Side-chain swaps in an antibody Fv against the HTH-type transcriptional regulator YhjB

Target, YhjB from Alphaproteobacteria (possibly a single domain): MLDQVVESWHHPVELHPVMPKPVAGLTVSQERVALLTERQKDVMRMLADGLINKQIAHRLDISVATVKTHIAAAVRRMRAKNRIHAVAMLIRAEGGC

Starting antibody Fv: VH: QITLKESGPTLVKPTQTLTLTCTFSGFSLSTGSKSVSWIRQPPGKALEWLASIYSFIPNSYNPSLKSRLTVTKDTSKNQVVLTMTNMDPVDTATYYCARKSGMYFDYWGQGTLVTVSS VL: DIQMTQSPSSLSTSVGDRVTITCRASQDILGILAWYQQKPGKAPKLLIYDADKLESGVASRFSGSGSGTDFTFTISSLQPEDVATYFCQQLLDFPTTFGQGTKLEIK

A model of the two together, with the target as the first chain:
């Protein structure tokens, strides 16, 4: 998003800037991932790497039911449409290098 | 097309450290859903999984060998490196790198035989 | 660790025969099992995944079945190119583990 900014008391052109300065350093996906708890991030990263619920449960030493609860909570906190959308946001936020 | 190839020394002396490189093409370890594993096969024996490396989660290691194993990746070069310390003649095996897609290993390198002998 | 035990360890039979290989897990693996073919000097090739699903490009004479701890791999009509060693693998839990293999030969 670009230049809006900012032009009222600065007539000239600025051009500004308008730049999401306050949130300019983060994409929407990064902002939504930042809402997650650390456990929720761990679970979402495992989903993004292709692990299934049973593997996630085993790796974290919790029940599959608890894994599903963490996934549902993560999807809700990210305001994602569904699990697939949440994983896509995580990949965009963290896979960009 | 997806390929993987192992490279490194074929002869190592006992107590030395083995370093093997897997160079792959046709996929990336930066986008999730794929992972690369190191798997070895002693002559005439069963395959043994050593380690896996992923896009986002920590590496996984075979617990029986964990103190001796390290895997690292260089996503810009499409490479994964296995380091295994304190080699012993019982570690003589063919070492493979393999891609895991979803749950299962769908592409394997040709393997490299590593002999541990004085 | 989940142990995988195959039987038989070797098998010699004729072209056209039905071949059956079994694999037993030391605990329930929830159907998360693969079968591989390995020819001498070559890397393994995935044939069957999820216990009973045929990998793309694999001949339909290969099949898998089973659940819980007991799994079966079948070649409905053995062909000369099927001479190989066959392995099962569980992928439910770490470390992922393989059966010791079944060497298949033609008489």
């Amino acid at each position: 998003m670009l230049d809006q900014v900012v032009e009222s008391w600065h007539h000239p052109v600025e051009l500004h800037p308008v730049m999401p300065k306050p949130v300019a350093g983060l994409t929407v996906s990064q902002e939504r991932v930042a809402l997650l708890t650390e456990r929720q991030k761990d679970v979402m990263r495992m989903l993004a790497d292709g692990l299934i619920n049973k593997q996630i449960a085993h790796r974290l030493d919790i029940s599959v039911a608890t894994v599903k609860t963490h996934i549902a909570a993560a999807v809700r906190r990210m305001r994602a449409k569904n699990r697939i959308h949440a994983v896509a946001m995580l990949i965009r936020a963290e896979g960009g290098c | 097309q997806i390929t993987l190839k192992e490279s490194g020394p074929t002869l190592v002396k006992p107590t030395q450290t083995l370093t093997l490189t897997c160079t792959f093409s046709g996929f990336s370890l930066s986008t999730g859903s794929k992972s690369v594993s190191w798997i070895r096969q002693p002559p005439g024996k069963a395959l043994e999984w050593l380690a896996s490396i992923y896009s986002f989660i920590p590496n996984s290691y075979n617990p029986s060998l964990k103190s001796r194993l390290t895997v690292t990746k260089d996503t810009s070069k499409n490479q994964v490196v296995l380091t295994m310390t304190n080699m012993d003649p019982v570690d003589t095996a063919t070492y493979y790198c393999a891609r895991k897609s979803g749950m299962y290993f769908d592409y394997w390198g040709q393997g490299t035989l590593v002999t541990v002998s004085s | 660790d989940i142990q995988m035990t195959q039987s038989p360890s070797s098998l010699s039979t004729s072209v056209g025969d039905r071949v059956t290989i079994t694999c037993r897990a030391s605990q329930d693996i929830l159907g998360i099992l693969a079968w591989y073919q390995q020819k001498p000097g070559k890397a393994p090739k995935l044939l069957i995944y999820d216990a009973d699903k045929l990998e793309s490009g694999v001949a339909s004479r290969f099949s898998g079945s089973g659940s819980g701890t007991d799994f079966t791999f079948t070649i409905s009509s053995l062909q000369p190119e099927d001479v190989a060693t066959y392995f099962c693998q569980q992928l439910l839990d770490f470390p992922t583990t393989f059966g010791q293999g079944t060497k298949l030969e033609i008489k």

The site centers on a largely helical stretch of the target, from R45 to R59, together with I91, E94 and G95. Numbering is sequential along each chain, and heavy-chain and light-chain residues belong to the antibody. All structures and binding effects here are computed, not measured.

Q: Heavy-chain F56, in CDR-H2, lies against target R45, A48, D49, I91, E94 and G95, and its backbone hydrogen-bonds to D49. Does predicted binding rise after F56L?

A: No, it falls below that of the starting design, which is kept. The variant cannot be placed reliably on the target. Leucine is also hydrophobic, but probably covers less of this surface than a flat ring does.

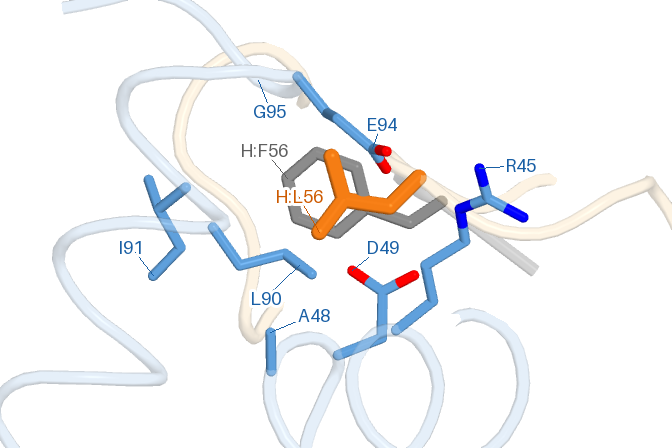
Heavy-chain F56L is shown with the old side chain gray, the new one orange, and target residues including R45, D49 and I91 blue. Throughout, dashed lines are the polar contacts of just the one model drawn; the description keeps to bonds found in a majority of the models.

Q: Does heavy-chain F56R, replacing the same ring, disrupt the modelled association?

A: Yes, association is predicted to weaken, and the binding geometry is uncertain. Despite the acidic target D49 and E94 nearby, a positive charge seems a poor substitute for aromatic packing.

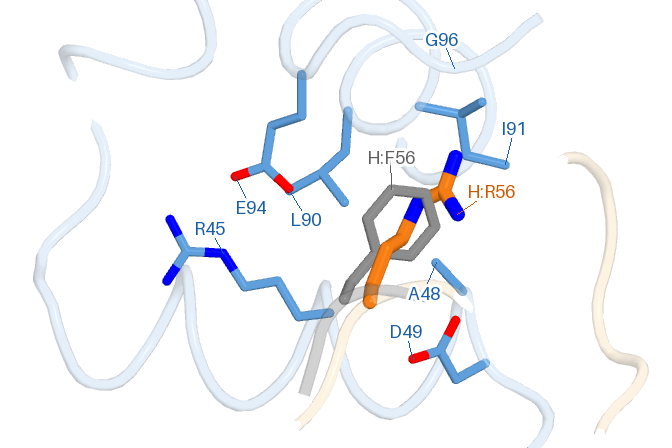
Heavy-chain F56R is shown with target R45, D49, I91 and E94.

Q: Light-chain L30, in CDR-L1, rests against target K54. Would you expect the L30Y variant to bind less or more avidly than the starting design?

A: About equally avidly, by prediction, so leucine stays. Tyrosine also rests on target K54. Light-chain L92 gains contact with target H58, while heavy-chain I57 leaves target L51 and heavy-chain S60 loses its hydrogen bond to target R59. These changes may cancel.

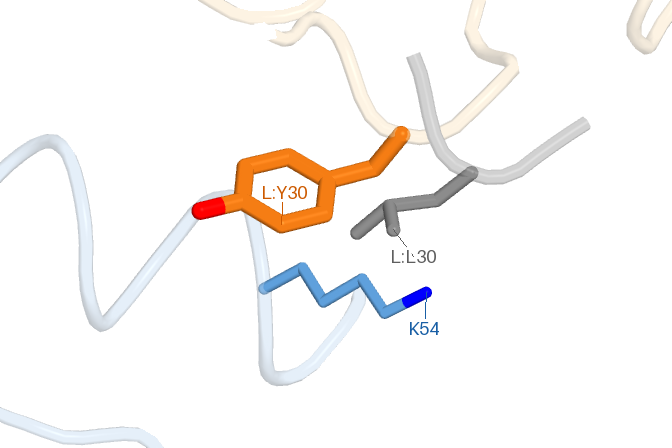
Light-chain L30Y is shown with target K54.

Q: Beside heavy-chain F56 and its patch, heavy-chain I57 touches target R45, M46, D49 and L51, and also bonds to D49 through its backbone. What's the verdict on F56L+I57V?

A: Unfavorable: weaker predicted binding, with no dependable structure. Both swaps trim hydrophobic side chains, but F56L already does harm alone, so valine's share is unknown.

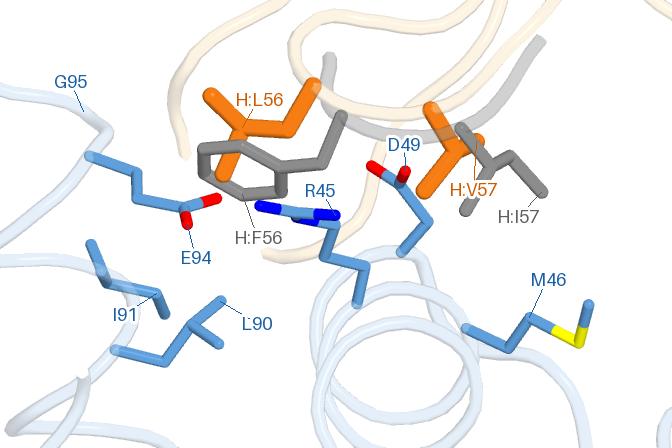
Heavy-chain F56L+I57V is overlaid on the earlier pose, near target R45, M46, D49 and I91.

Q: Does predicted binding rise after heavy-chain I57Y, which replaces the isoleucine lying against target M46 and L51?

A: No, it falls. The new contacts are uncertain, but a long ring with a polar tip may fit badly where a compact, branched side chain sits.

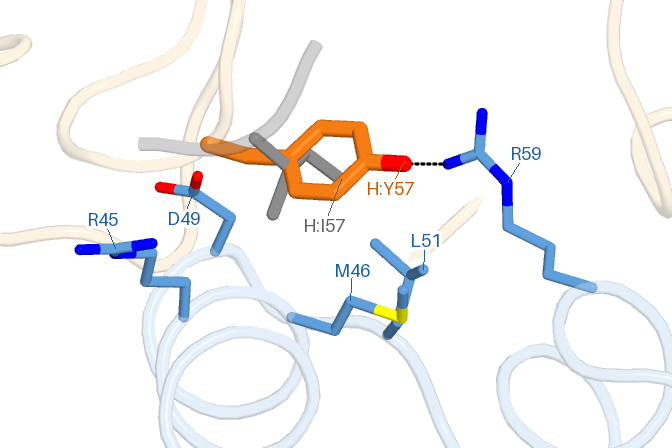
Heavy-chain I57Y is shown with target R45, M46, D49 and L51.

Q: Heavy-chain S33, in CDR-H1, shares a backbone-to-backbone hydrogen bond with target A48. Does S33F disrupt the modelled association?

A: No, association is predicted to strengthen, and this becomes the best design so far. The bond remains, and phenylalanine nestles among target W9, P12, L15, A48, V87 and I91. Burying this nonpolar surface probably drives the gain. Heavy-chain S101 and Y104 and light-chain Y49 also engage target H10, although heavy-chain S60 loses its bond to target R59.

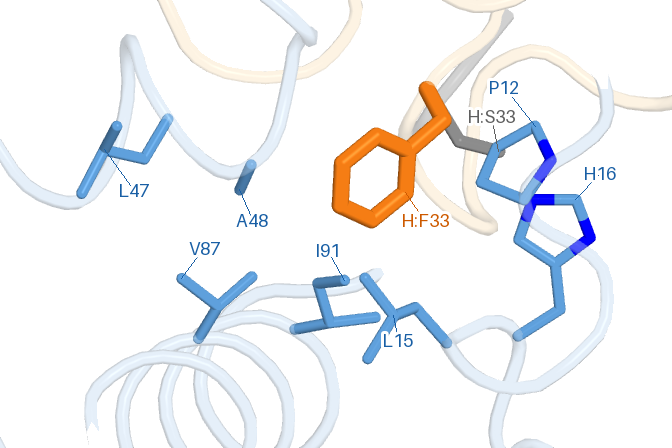
Heavy-chain S33F is shown with the old binder overlaid on the new pose, near target P12, L15, A48, V87 and I91.

Q: With S33F in place, heavy-chain F56 and I57 keep their contacts, and F56 also reaches target L90. Should F56L+I57V now bind less or more avidly than the best design so far?

A: Far less avidly, the prediction says, and no clear pose emerges. The added CDR-H1 packing apparently cannot make up for trimming CDR-H2.

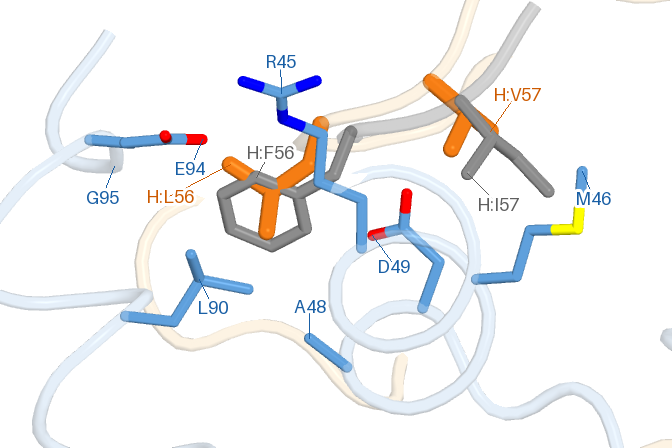
Heavy-chain F56L+I57V is shown with target R45, M46, D49 and L90.

Q: Light-chain I32, in CDR-L1, makes no lasting contact with the target. What's the verdict on I32W?

A: Unfavorable: much weaker predicted binding. Without a reliable structure the cause is unclear, though bulky tryptophan may crowd the interface or neighboring loops.

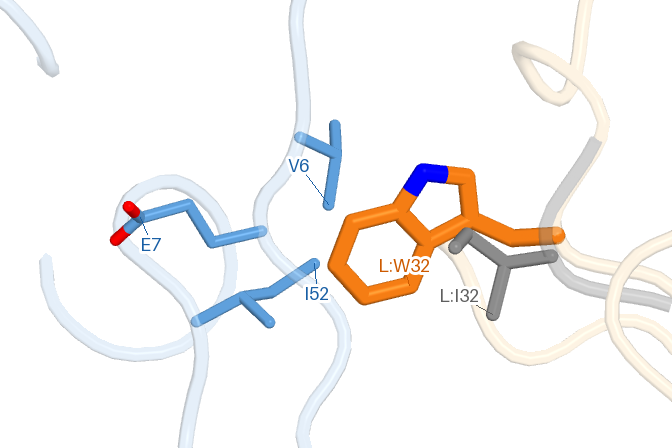
Light-chain I32W is overlaid on the earlier pose, near target V6, E7 and I52.

Q: Heavy-chain I57 still meets target R45, M46, D49 and L51. Does predicted binding rise after I57G?

A: No, it falls steeply, and the antibody's placement becomes uncertain. Glycine removes the packing side chain and may loosen the backbone that bonds to target D49.

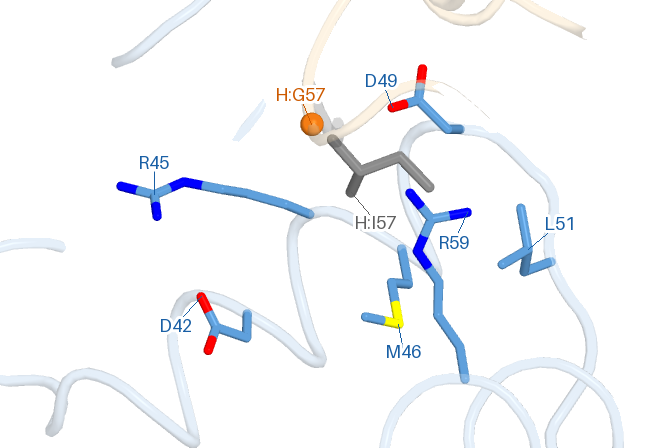
Heavy-chain I57G is overlaid on the earlier pose, near target R45, M46, D49 and L51.

Q: Heavy-chain G32, in CDR-H1, only grazes target A48 and I91. Does G32S disrupt the modelled association?

A: Yes, association is predicted to weaken. Serine brushes target E14 and A48, while hydrogen bonds disappear between heavy-chain F33 and target A48, and between light-chain D50 and target S8. Glycine may permit a loop shape that seats its neighbor well.

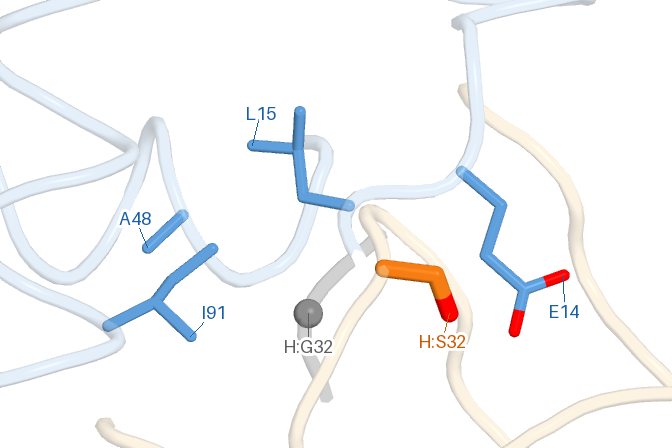
Heavy-chain G32S is shown with target E14, L15, A48 and I91.

Q: Light-chain I32 has no regular partner on the target. Would you expect I32N to bind less or more avidly than the best design so far?

A: Much less avidly, by prediction, with no trustworthy pose to explain why. Since both a large aromatic and a small polar residue fare badly, isoleucine's size and nonpolar shape may support the loop.

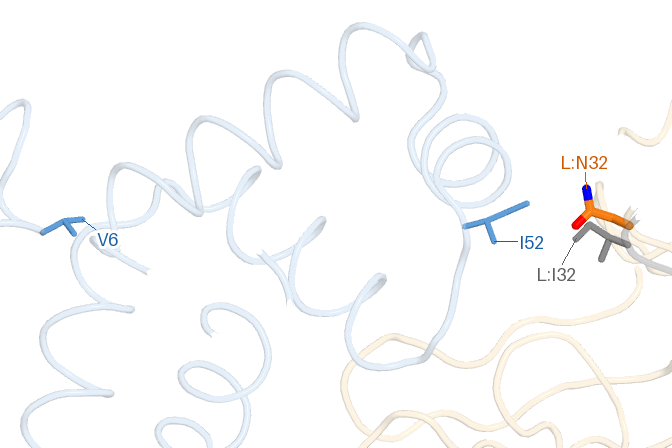
Light-chain I32N is shown with target V6 and I52.

Q: Heavy-chain K34, in CDR-H1, hydrogen-bonds to target H16, while heavy-chain F56 covers the patch around target A48 and I91. What's the verdict on K34F+F56S?

A: Unfavorable: far weaker predicted binding, and the contacts are unresolved. Harm from losing the CDR-H2 ring would fit the earlier variants, but these two swaps cannot be separated.

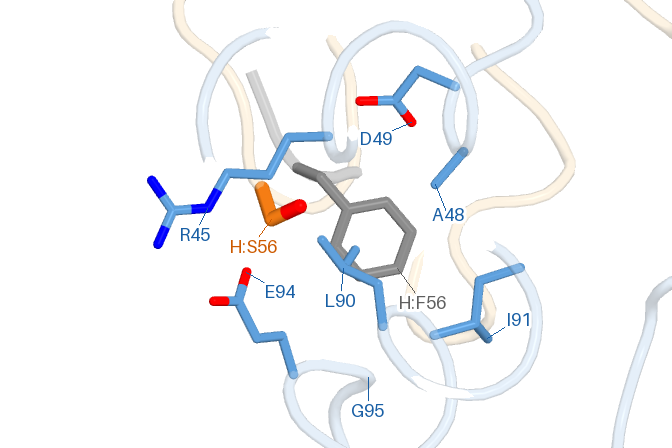
Heavy-chain F56S is overlaid on the earlier pose, near target R45, A48, D49 and I91.

Q: Does predicted binding rise after heavy-chain I57Q, which replaces the isoleucine against target R45, M46, D49 and L51?

A: No, it falls. Glutamine keeps contact with target M46 and D49 and adds a hydrogen bond to D49, but gives up R45 and L51. Elsewhere, light-chain F94 meets target R59, heavy-chain F33 leaves target L15, and light-chain D50 loses its bond to target S8. The extra bond seems not to repay the lost nonpolar packing.

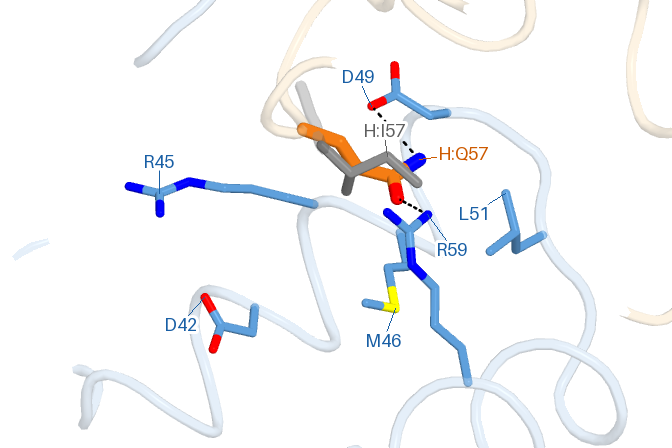
Heavy-chain I57Q is shown with target R45, M46, D49 and L51.

Q: Heavy-chain S30, in CDR-H1, skims target G95 and G96, and heavy-chain M103, in CDR-H3, leans on target I52 and Q55. Does S30V+M103G disrupt the modelled association?

A: No, association is predicted to improve, and both swaps are carried forward. Valine only brushes target I91, while glycine's backbone hydrogen-bonds to target Q55 and to the backbone of target G50. Heavy-chain F33 gains packing with target I84 and loses it with W9, L15 and A48. Removing methionine may let CDR-H3 approach more closely, but neither swap is tested alone.

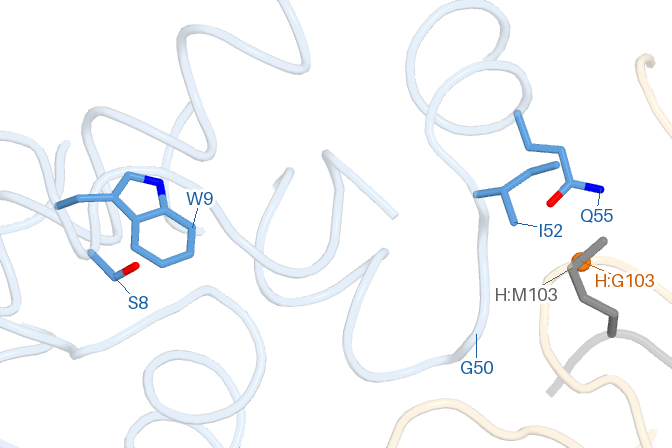
Heavy-chain M103G is shown with target G50, I52 and Q55.

Q: Light-chain F94, in CDR-L3, has no persistent target contact. Should F94D bind less or more avidly than the best design so far?

A: More avidly, by prediction, so the swap is kept. Aspartate forms a salt bridge with target R59, which also gains a hydrogen bond with heavy-chain Y54. Pairing with this positive charge is the likely benefit.

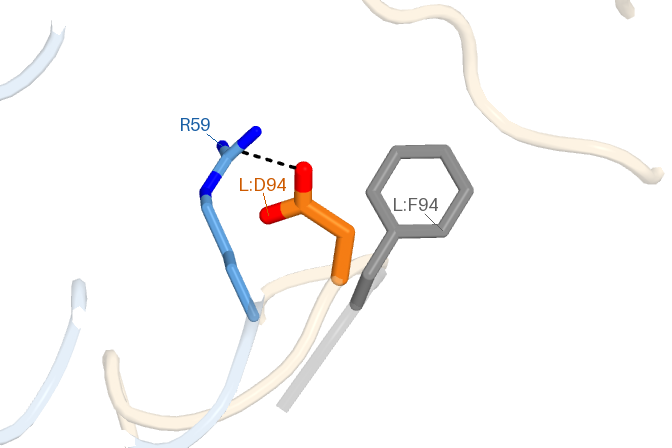
Light-chain F94D is shown with the old binder overlaid on the new pose, beside target R59.

Q: Heavy-chain G102, in CDR-H3, lightly touches target W9, H10, P12, G50 and I52. What's the verdict on G102K?

A: Unfavorable: weaker predicted binding. Lysine keeps only glancing contact with target G50 and I52, and may bring a charge to the interface without a partner.

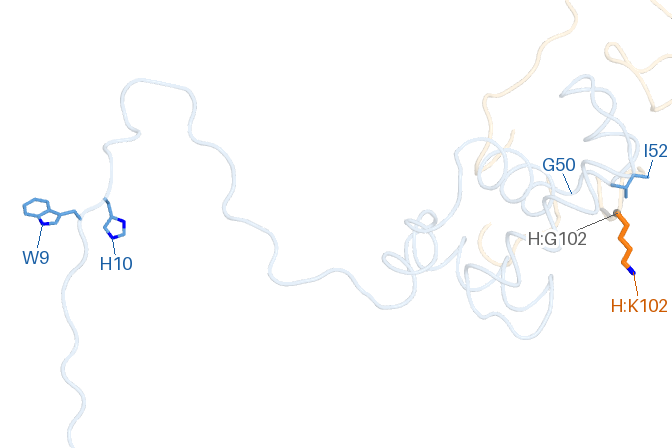
Heavy-chain G102K is shown with target W9, H10, G50 and I52.

Q: Does predicted binding rise after heavy-chain G102H, at the same lightly engaged position?

A: No, it stays about flat, and glycine is retained. Histidine grazes target G50 and I52 just as lysine does, so the contacts do not explain their different outcomes.

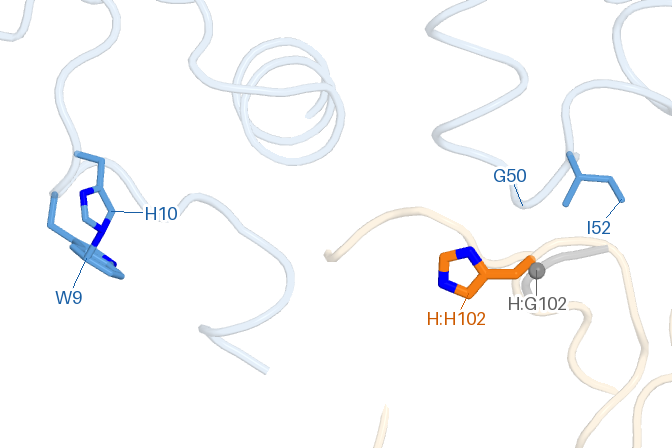
Heavy-chain G102H is shown with target W9, H10, G50 and I52.

The best design overall carries heavy-chain S30V+S33F+M103G and light-chain F94D. It is predicted to bind far better than the starting design, and its interface is modelled with confidence.

Final sequence: VH: QITLKESGPTLVKPTQTLTLTCTFSGFSLVTGFKSVSWIRQPPGKALEWLASIYSFIPNSYNPSLKSRLTVTKDTSKNQVVLTMTNMDPVDTATYYCARKSGGYFDYWGQGTLVTVSS VL: DIQMTQSPSSLSTSVGDRVTITCRASQDILGILAWYQQKPGKAPKLLIYDADKLESGVASRFSGSGSGTDFTFTISSLQPEDVATYFCQQLLDDPTTFGQGTKLEIK

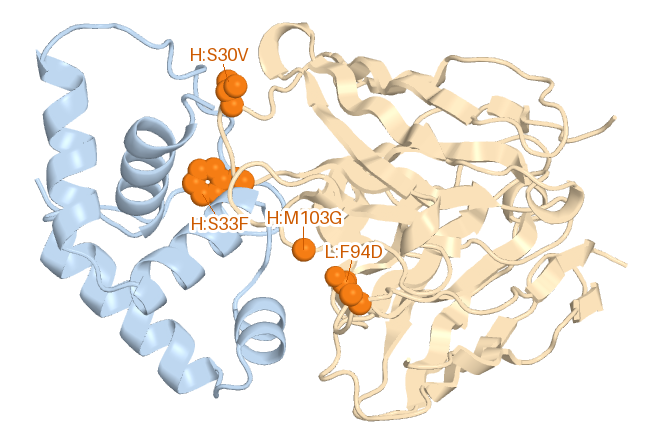
The final complex shows the target in pale blue and the binder in pale orange, with side chains that differ from the start as orange spheres.

The predictions favor a binder anchored by hydrophobic heavy-chain residues. Phenylalanine at heavy-chain 33 fills the patch formed by target W9, P12, L15, I84, V87 and I91. Phenylalanine at heavy-chain 56 and isoleucine at 57 cover the helix around target R45, while their backbones hydrogen-bond to target D49.

Around these anchors, the predictions favor well-placed polar partners. These include aspartate at light-chain 94 for target R59, and a backbone that can reach target G50 and Q55, as with glycine at heavy-chain 103, tested only alongside valine at heavy-chain 30. They also favor keeping heavy-chain G32 and light-chain I32, the latter resting on target K54 in the final model.

The predictions argue against giving up the ring at heavy-chain 56, putting glycine, glutamine or tyrosine at heavy-chain 57, or placing lysine at heavy-chain 102. Tyrosine at light-chain 30 and histidine at heavy-chain 102 appear tolerated but bring no clear gain. A residue with little target contact is not necessarily free to change.